The target, a tetratricopeptide repeat protein from Rhodobacterales: MHDRLIAALDALEQGDWTAAHDIAQDDPSPEGAWMHAHLHRIEGDEGNAAYWYSRAGREKFPGTVEEEAAALRETASRAPSGPGG

The starting binder, a nanobody of 121 residues, numbered sequentially along its chain: QVQLQESGGGLVQPGGSLRLSCAASGRDYSIIFASWFRQAPGKEREFVATASRNGDFIFYADSVQGRFTVSRDNAKNTVYLQMNSLKPEDTAVYYCAIATRRSGGRYYTYWGQGTQVTVSS

In silico complex, binder last:
């Protein structure tokens, strides 16, 4: 579980974009960078969103903003990859 | 300086509807995230609904899901809360809160003064 990412998503779901942004910008992980890109996508800052997608090692998420939030939450909630599938 | 004016509150019977408005004024900002909160007497303020700039991220508290709709008119810098199927437990002062991006890239959240909604049989 990625506790910072969960906290950022919870802040968004409580209407607090700036709290979510503060959490994401303090998280150096690829998942933190993805959350950061998501937040700039939400505000409509395409240049910053693209920068943070690149820092996350990702392309722009192909779905809607709502679908991206769900994907971020699923990623944050899952345990790391198991020994094999 | 951003100033917020809520309106549309009032007294309504259970099952009724109200539409709240939150008009933002001022210059040199863009609204990036708009939210509604409410506070009933003796309770903590609670989240109600939020909408992103373009309406592509929208979230509701469980207690209002399916009954309330948040929307925005970006040309008028106004945020709305349509409240349908109102219940006595919806009685509260309703506040809007607006996250803005100011010139220079600064972010700041502004709060309105609140509008009273009373649902009483």
């Amino acid at each position: 579980m990625h506790d910072r990412l969960i906290a950022a998503l919870d802040a968004l779901e409580q209407g607090d974009w700036t709290a979510a942004h503060d959490i994401a910008q303090d998280d150096p992980s690829p998942e933190g960078a993805w959350m950061h890109a998501h937040l700039h996508r939400i505000e409509g800052d395409e240049g910053n969103a693209a920068y943070w997608y690149s820092r996350a090692g990702r392309e722009k998420f192909p779905g809607t903003v709502e679908e991206e939030a769900a994907a971020l939450r699923e990623t944050a909630s899952r345990a790391p990859s198991g020994p094999g599938g | 300086q951003v100033q917020l004016q809520e309106s549309g509150g009032g007294l309504v019977q259970p099952g009724g509807s109200l539409r709240l408005s939150c008009a933002a004024s001022g210059r040199d900002y863009s609204i990036i995230f708009a939210s509604w909160f409410r506070q009933a007497p003796g309770k903590e303020r609670e989240f109600v609904a939020t909408a992103s700039r373009n309406g592509d991220f929208i979230f509701y508290a469980d207690s209002v899901q399916g009954r309330f709709t948040v929307s925005r008119d970006n040309a008028k810098n106004t945020v709305y809360l349509q409240m349908n199927s109102l219940k006595p437990e919806d009685t509260a002062v309703y506040y809007c809160a607006i996250a803005t991006r100011r010139s220079g890239g600064r972010y700041y959240t502004y709060w309105g003064q609140g509008t009273q909604v009373t649902v009483s049989s």

The site on the target ran from L12 to H21, through a short loop at G15 and D16, and took in H40 to D45, V65 and E66. It mixed greasy side chains (L12, W17, I42, V65) with acidic ones (E13, D16, E43, D45, E66). All three of the nanobody's CDR loops reached it, as did the framework residue F47.

Every structure and binding outcome here was computed, and none was measured in a lab. Each candidate was built from and compared with the best design so far, called the reference, which at first was the starting nanobody.

The first candidate was S35R, in CDR1, where the serine hydrogen-bonded to the backbone of the target's G15. It was predicted to bind far worse. No reliable binding position emerged, probably because arginine is too long for a spot so close to the target's main chain.

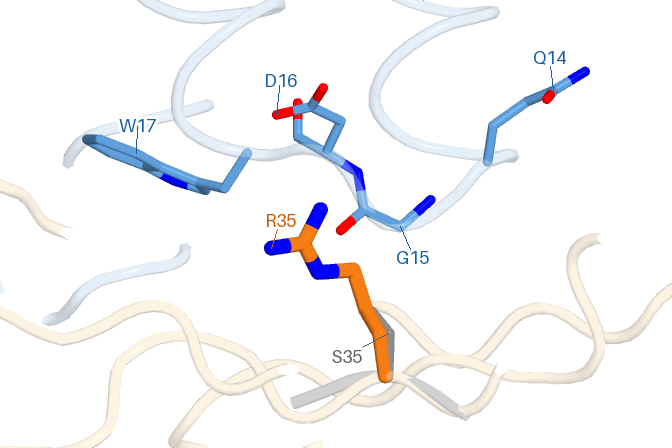
S35R overlaid on the earlier pose, with the old side chain in gray, the new one in orange and the target's Q14, G15, D16 and W17 in blue. Dashes in these pictures mark polar contacts in a single prediction; the text follows the consensus of the predictions, so the two can differ.

S35W/I58S replaced the same serine, along with a CDR2 isoleucine that only grazed the target's E66. The pair was predicted to impair binding severely, and the complex could not be modelled with confidence. Crowding at position 35 would explain both this result and the previous one, though I58S may have contributed.

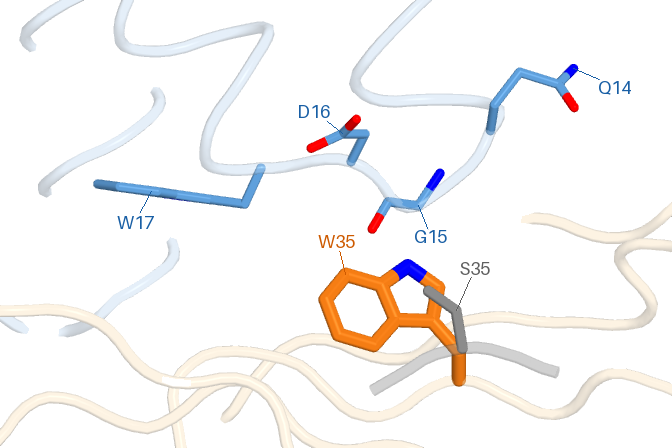
S35W beside target residues Q14 to W17.

Y107F removed a single hydroxyl group in CDR3. The tyrosine lay against the target's W17, H21 and E43, and hydrogen-bonded to E43. Predicted binding became much worse, with no dependable placement for the nanobody. Phenylalanine keeps the ring, so the starting design may have relied on that hydrogen bond.

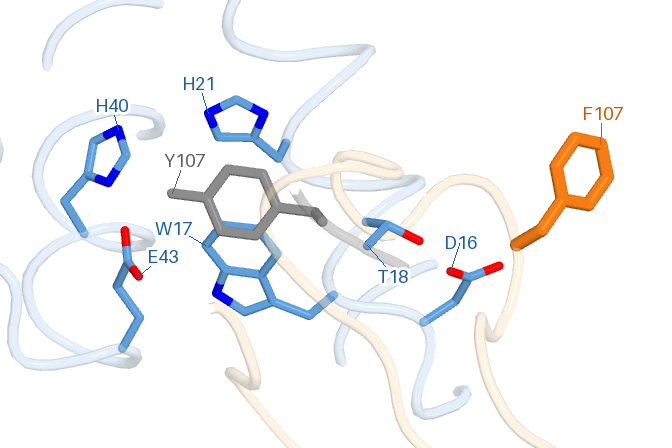
Y107F superimposed on the earlier pose, near the target's W17, H21 and E43.

F33A cut back a CDR1 ring that rested on the target's L12, G15, W17 and I42. This candidate was predicted to bind far worse, and its orientation on the target was uncertain. Alanine's lone methyl group probably covered too little of that hydrophobic patch.

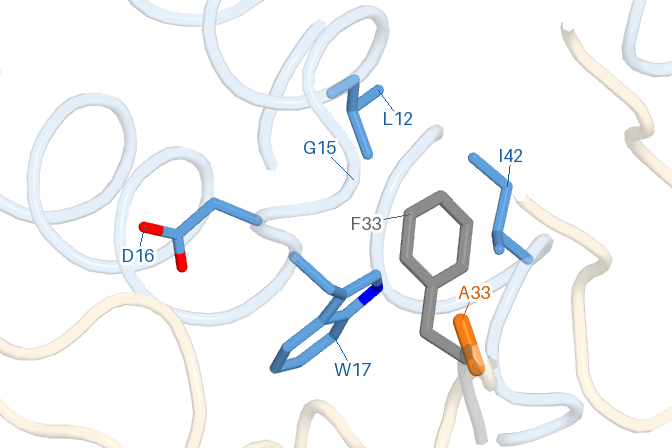
F33A set onto the earlier pose, among the target's L12, G15, W17 and I42.

Next came D56N/F59M, both in CDR2, where the aspartate touched the target's V65 and the phenylalanine leaned on E13. The predicted improvement in binding was large, and this candidate became the reference. N56 reached I42 as well as V65, and M59 stayed against E13, while the binder's F47 lost touch with E13. Shedding a negative charge beside greasy residues on an acidic surface plausibly helped, but the two changes were not tested apart.

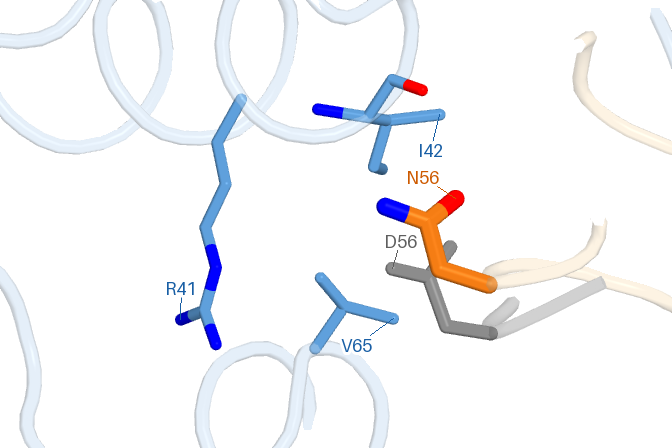
D56N with the target's R41, I42 and V65.

M59R/A99N/T109K altered that new methionine on E13 and two CDR3 residues. A99 barely reached the target's W17 and T18, and T109 hydrogen-bonded to T18. Together the changes were predicted to impair binding greatly. No trustworthy complex was obtained. Trading threonine's short-range hydrogen bond for a long lysine was one possible cause among the three.

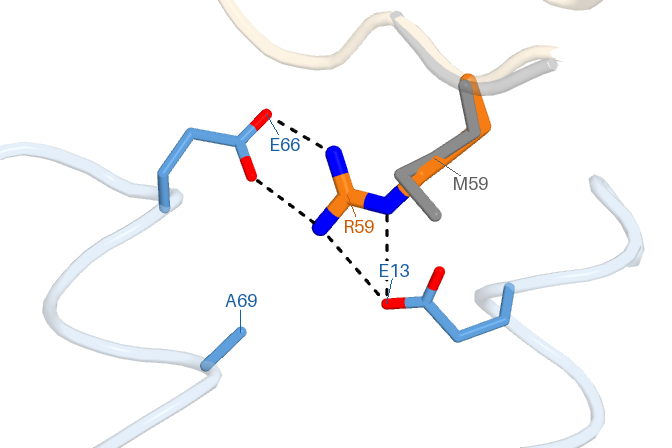
M59R near the target's E13, E66 and A69.

M59R/A99N/Y108E repeated two of those changes, left T109 alone and replaced a CDR3 tyrosine that just brushed the target's T18. It was predicted to bind better and took over as the reference. R59 formed salt bridges with E13 and E66. N99 settled against D16 and W17 and hydrogen-bonded to the backbone of W17 and T18, which alanine's side chain cannot do. E108 still hardly touched T18, and the binder's S35 lost some packing against G15.

The new polar contacts offered a likely reason for the gain. The contrast with the previous candidate cast suspicion on T109K, although a benefit from Y108E could also account for it.

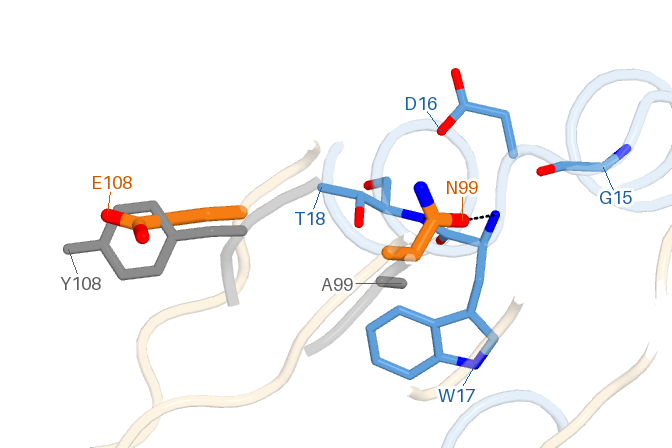
A99N and Y108E alongside target residues G15 to T18.

F33L returned to the ring that sat on the target's L12, G15, W17 and I42. This single change was predicted to improve binding, giving a new reference. Leucine touched only G15 and W17, while the binder's N56 moved a hydrogen bond from the backbone of I42 to that of R41. Reduced contact does not itself explain a gain. Perhaps leucine let the neighbouring loops settle while still supplying the hydrophobic bulk that alanine lacked.

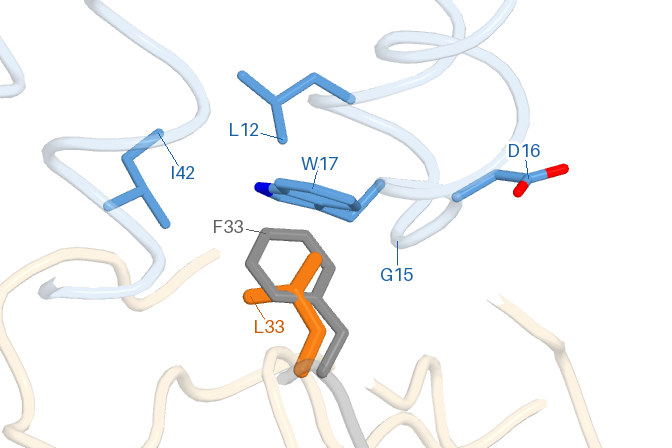
F33L among the target's L12, G15, W17 and I42.

L33S/N99R replaced that leucine on G15 and W17, plus the asparagine bonded to the backbone of the target's W17 and T18. The candidate was predicted to bind much worse, and no convincing arrangement of the two proteins appeared. Either change could have been responsible: serine is small and polar for a greasy patch, and arginine is long for asparagine's niche.

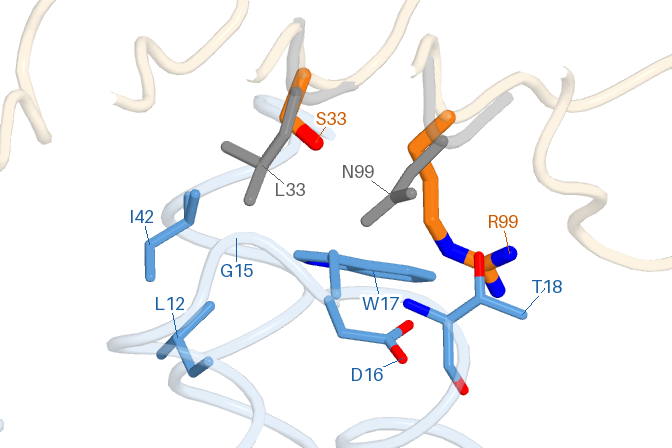
L33S and N99R laid over the earlier pose, with the target's G15, D16, W17 and T18.

In R53Y/R101G, two arginines were replaced. R53 in CDR2 had no consistent target contact by this stage, while R101 in CDR3 formed salt bridges with the target's E43 and D45. Predicted binding was about the same, so the reference stood. Y53 found no lasting partner, G101 scarcely touched E43, and the binder's N99 lost its bond to the T18 backbone. The R101 bridges apparently added little, as is common for charge pairs exposed to water.

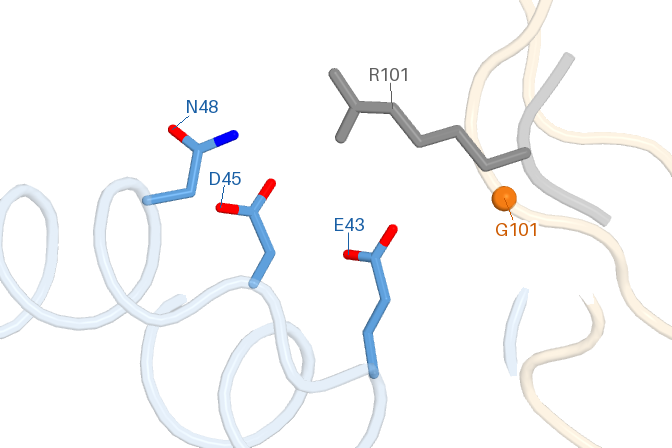
R101G facing the target's E43, D45 and N48.

S52F/Y107H enlarged a CDR2 serine that skimmed the target's I42 and swapped the tyrosine, which now rested on W17 and H21 without its bond to E43. The prediction was for far worse binding. F52 met L12, I42 and V65, and H107 touched W17 and hydrogen-bonded to E43, but the whole nanobody shifted. Its F37 picked up Q14, while T50 left G15 and N56 lost both R41 and V65. The added ring may have levered CDR2 out of place, though the histidine's role was not isolated.

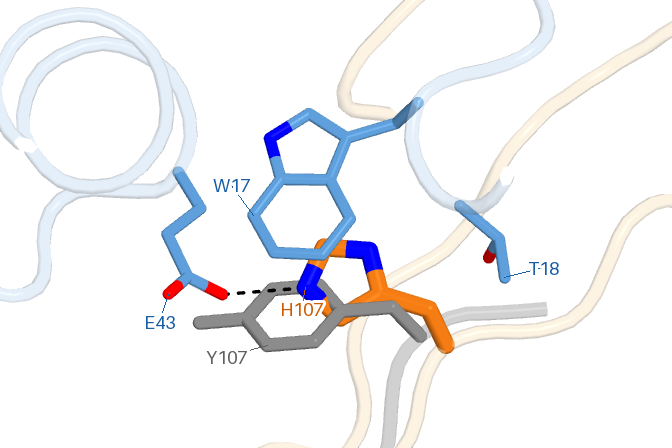
Y107H by the target's W17, T18 and E43, with the old binder laid onto the new pose.

N56E/N99I/Y107T changed both asparagines that bonded to the target's backbone, N56 at R41 and N99 at W17 and T18, along with the tyrosine on W17 and H21. It was predicted to bind worse. E56 kept V65 and I99 kept D16 and W17, but neither made the backbone bonds, and T107 traded the ring's packing for a hydrogen bond to T18. The binder's S35, R101 and T109 also lost their bonds to G15, D45 and T18, respectively. The cost was probably spread across these losses.

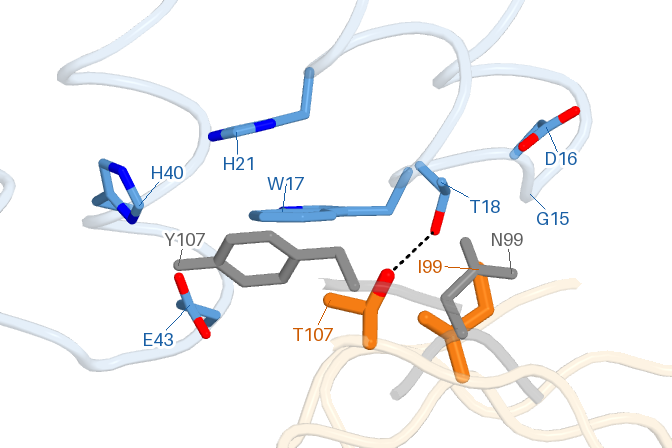
N99I and Y107T near the target's D16, W17, T18 and H21.

F57G/R59N/R101K removed a CDR2 ring lying across the target's L12, E13 and I42, and changed the arginines paired with E13 and with E43 and D45. This was predicted to impair binding heavily. G57 made no stable contact, N59 bonded to the E13 backbone, and K101 preserved both salt bridges. The binder's R53 gained contact with E43, but L33 left G15 and N56 came away from R41 and V65. The missing ring was the likeliest cause, since glycine leaves hydrophobic surface uncovered and makes a loop floppier.

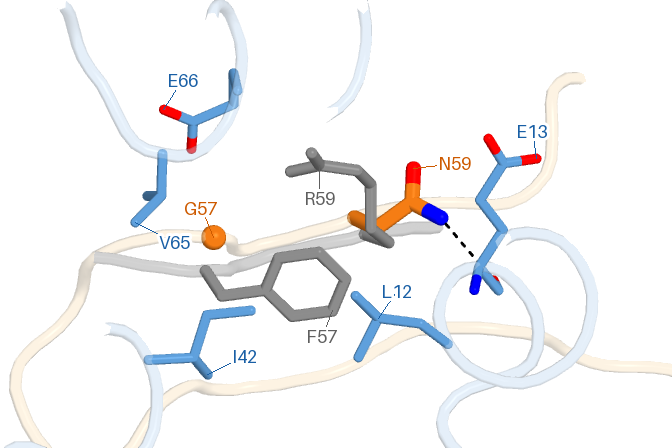
F57G and R59N with the target's L12, E13, I42 and E66.

F57H/R59D/R101Y revisited the same ring and the same two salt-bridging arginines. Binding was predicted to be far worse, and the model offered no credible docking. Histidine is a more polar cover for the target's L12 and I42, and aspartate would put a negative charge beside E13 and E66. Both were plausible liabilities.

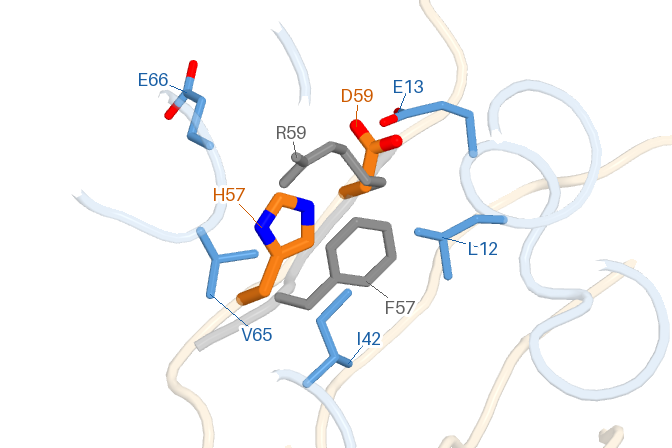
F57H and R59D overlaid on the earlier pose, near the target's L12, E13, I42 and E66.

S52P/N56G/R101K changed the serine at the edge of the target's I42, the asparagine holding R41 and V65, and the arginine bridging E43 and D45. This combination was predicted to bind much worse. K101 again kept its bridges, but P52 had no regular contact and G56 only grazed E66. The binder's T50 left G15, while N99 gained a hydrogen bond to T18. Proline and glycine both alter backbone preferences, so a disturbed CDR2 seemed the likely explanation.

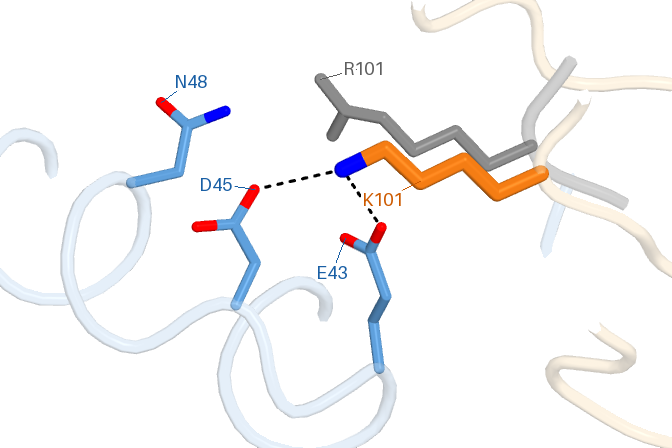
R101K opposite the target's E43, D45 and N48.

R59S/Y107F shortened the arginine paired with the target's E13 and took the hydroxyl off the tyrosine on W17 and H21. It was predicted to leave binding essentially unchanged, and was not carried forward. S59 touched E13 and bonded to its backbone, the binder's F47 regained E13, and F107 kept the tyrosine's packing. Y107F had been very costly in the starting design, but here there was no bond to E43 left to lose, which probably explained the difference.

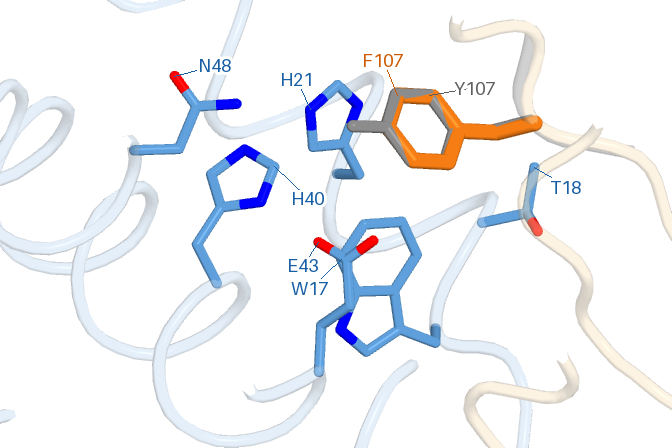
Y107F beside the target's W17, H21 and E43.

The best design overall was the reference established by F33L, carrying F33L/D56N/F59R/A99N/Y108E. It was predicted to bind far better than the starting nanobody, with a confidently modelled interface.

Its sequence: QVQLQESGGGLVQPGGSLRLSCAASGRDYSIILASWFRQAPGKEREFVATASRNGNFIRYADSVQGRFTVSRDNAKNTVYLQMNSLKPEDTAVYYCAINTRRSGGRYETYWGQGTQVTVSS

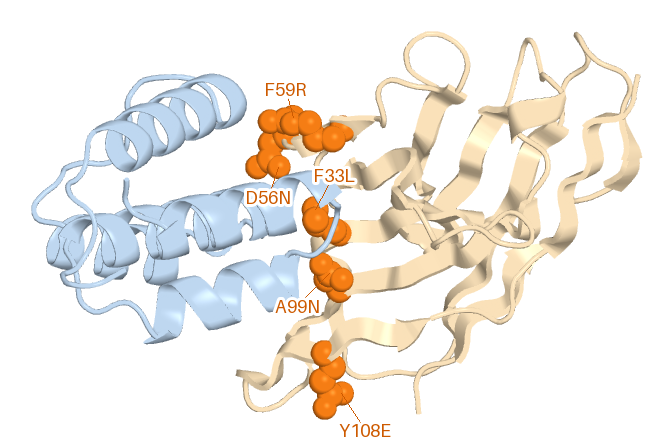
The whole final complex, with the target in pale blue, the binder in pale orange and the side chains that differ from the start as orange spheres.

For this target, the predictions favored hydrophobic cover over L12, W17 and I42, surrounded by short polar side chains that bond to exposed backbone. On the binder, the cover came from I32, leucine in preference to phenylalanine or alanine at 33, phenylalanine at 57, and a tyrosine or phenylalanine ring at 107. The tyrosine hydroxyl appeared to matter only while it reached E43. The polar positions were a small serine at 35 for the target's G15, asparagine at 56 for R41, asparagine at 99 for W17 and T18, and threonine at 109 for T18. Most of these were tested only in combination, so their individual importance remained an inference.

Arginines at binder positions 59 and 101 suited the acidic surface, yet each could be lost in a candidate with little predicted effect. The predictions argued mainly against bulk at 35 and tiny side chains at 33. More tentatively, they disfavored removing the ring at 57, placing acids at 56 or 59, putting lysine at 109, and reshaping CDR2 with glycine, proline or a large residue at 52.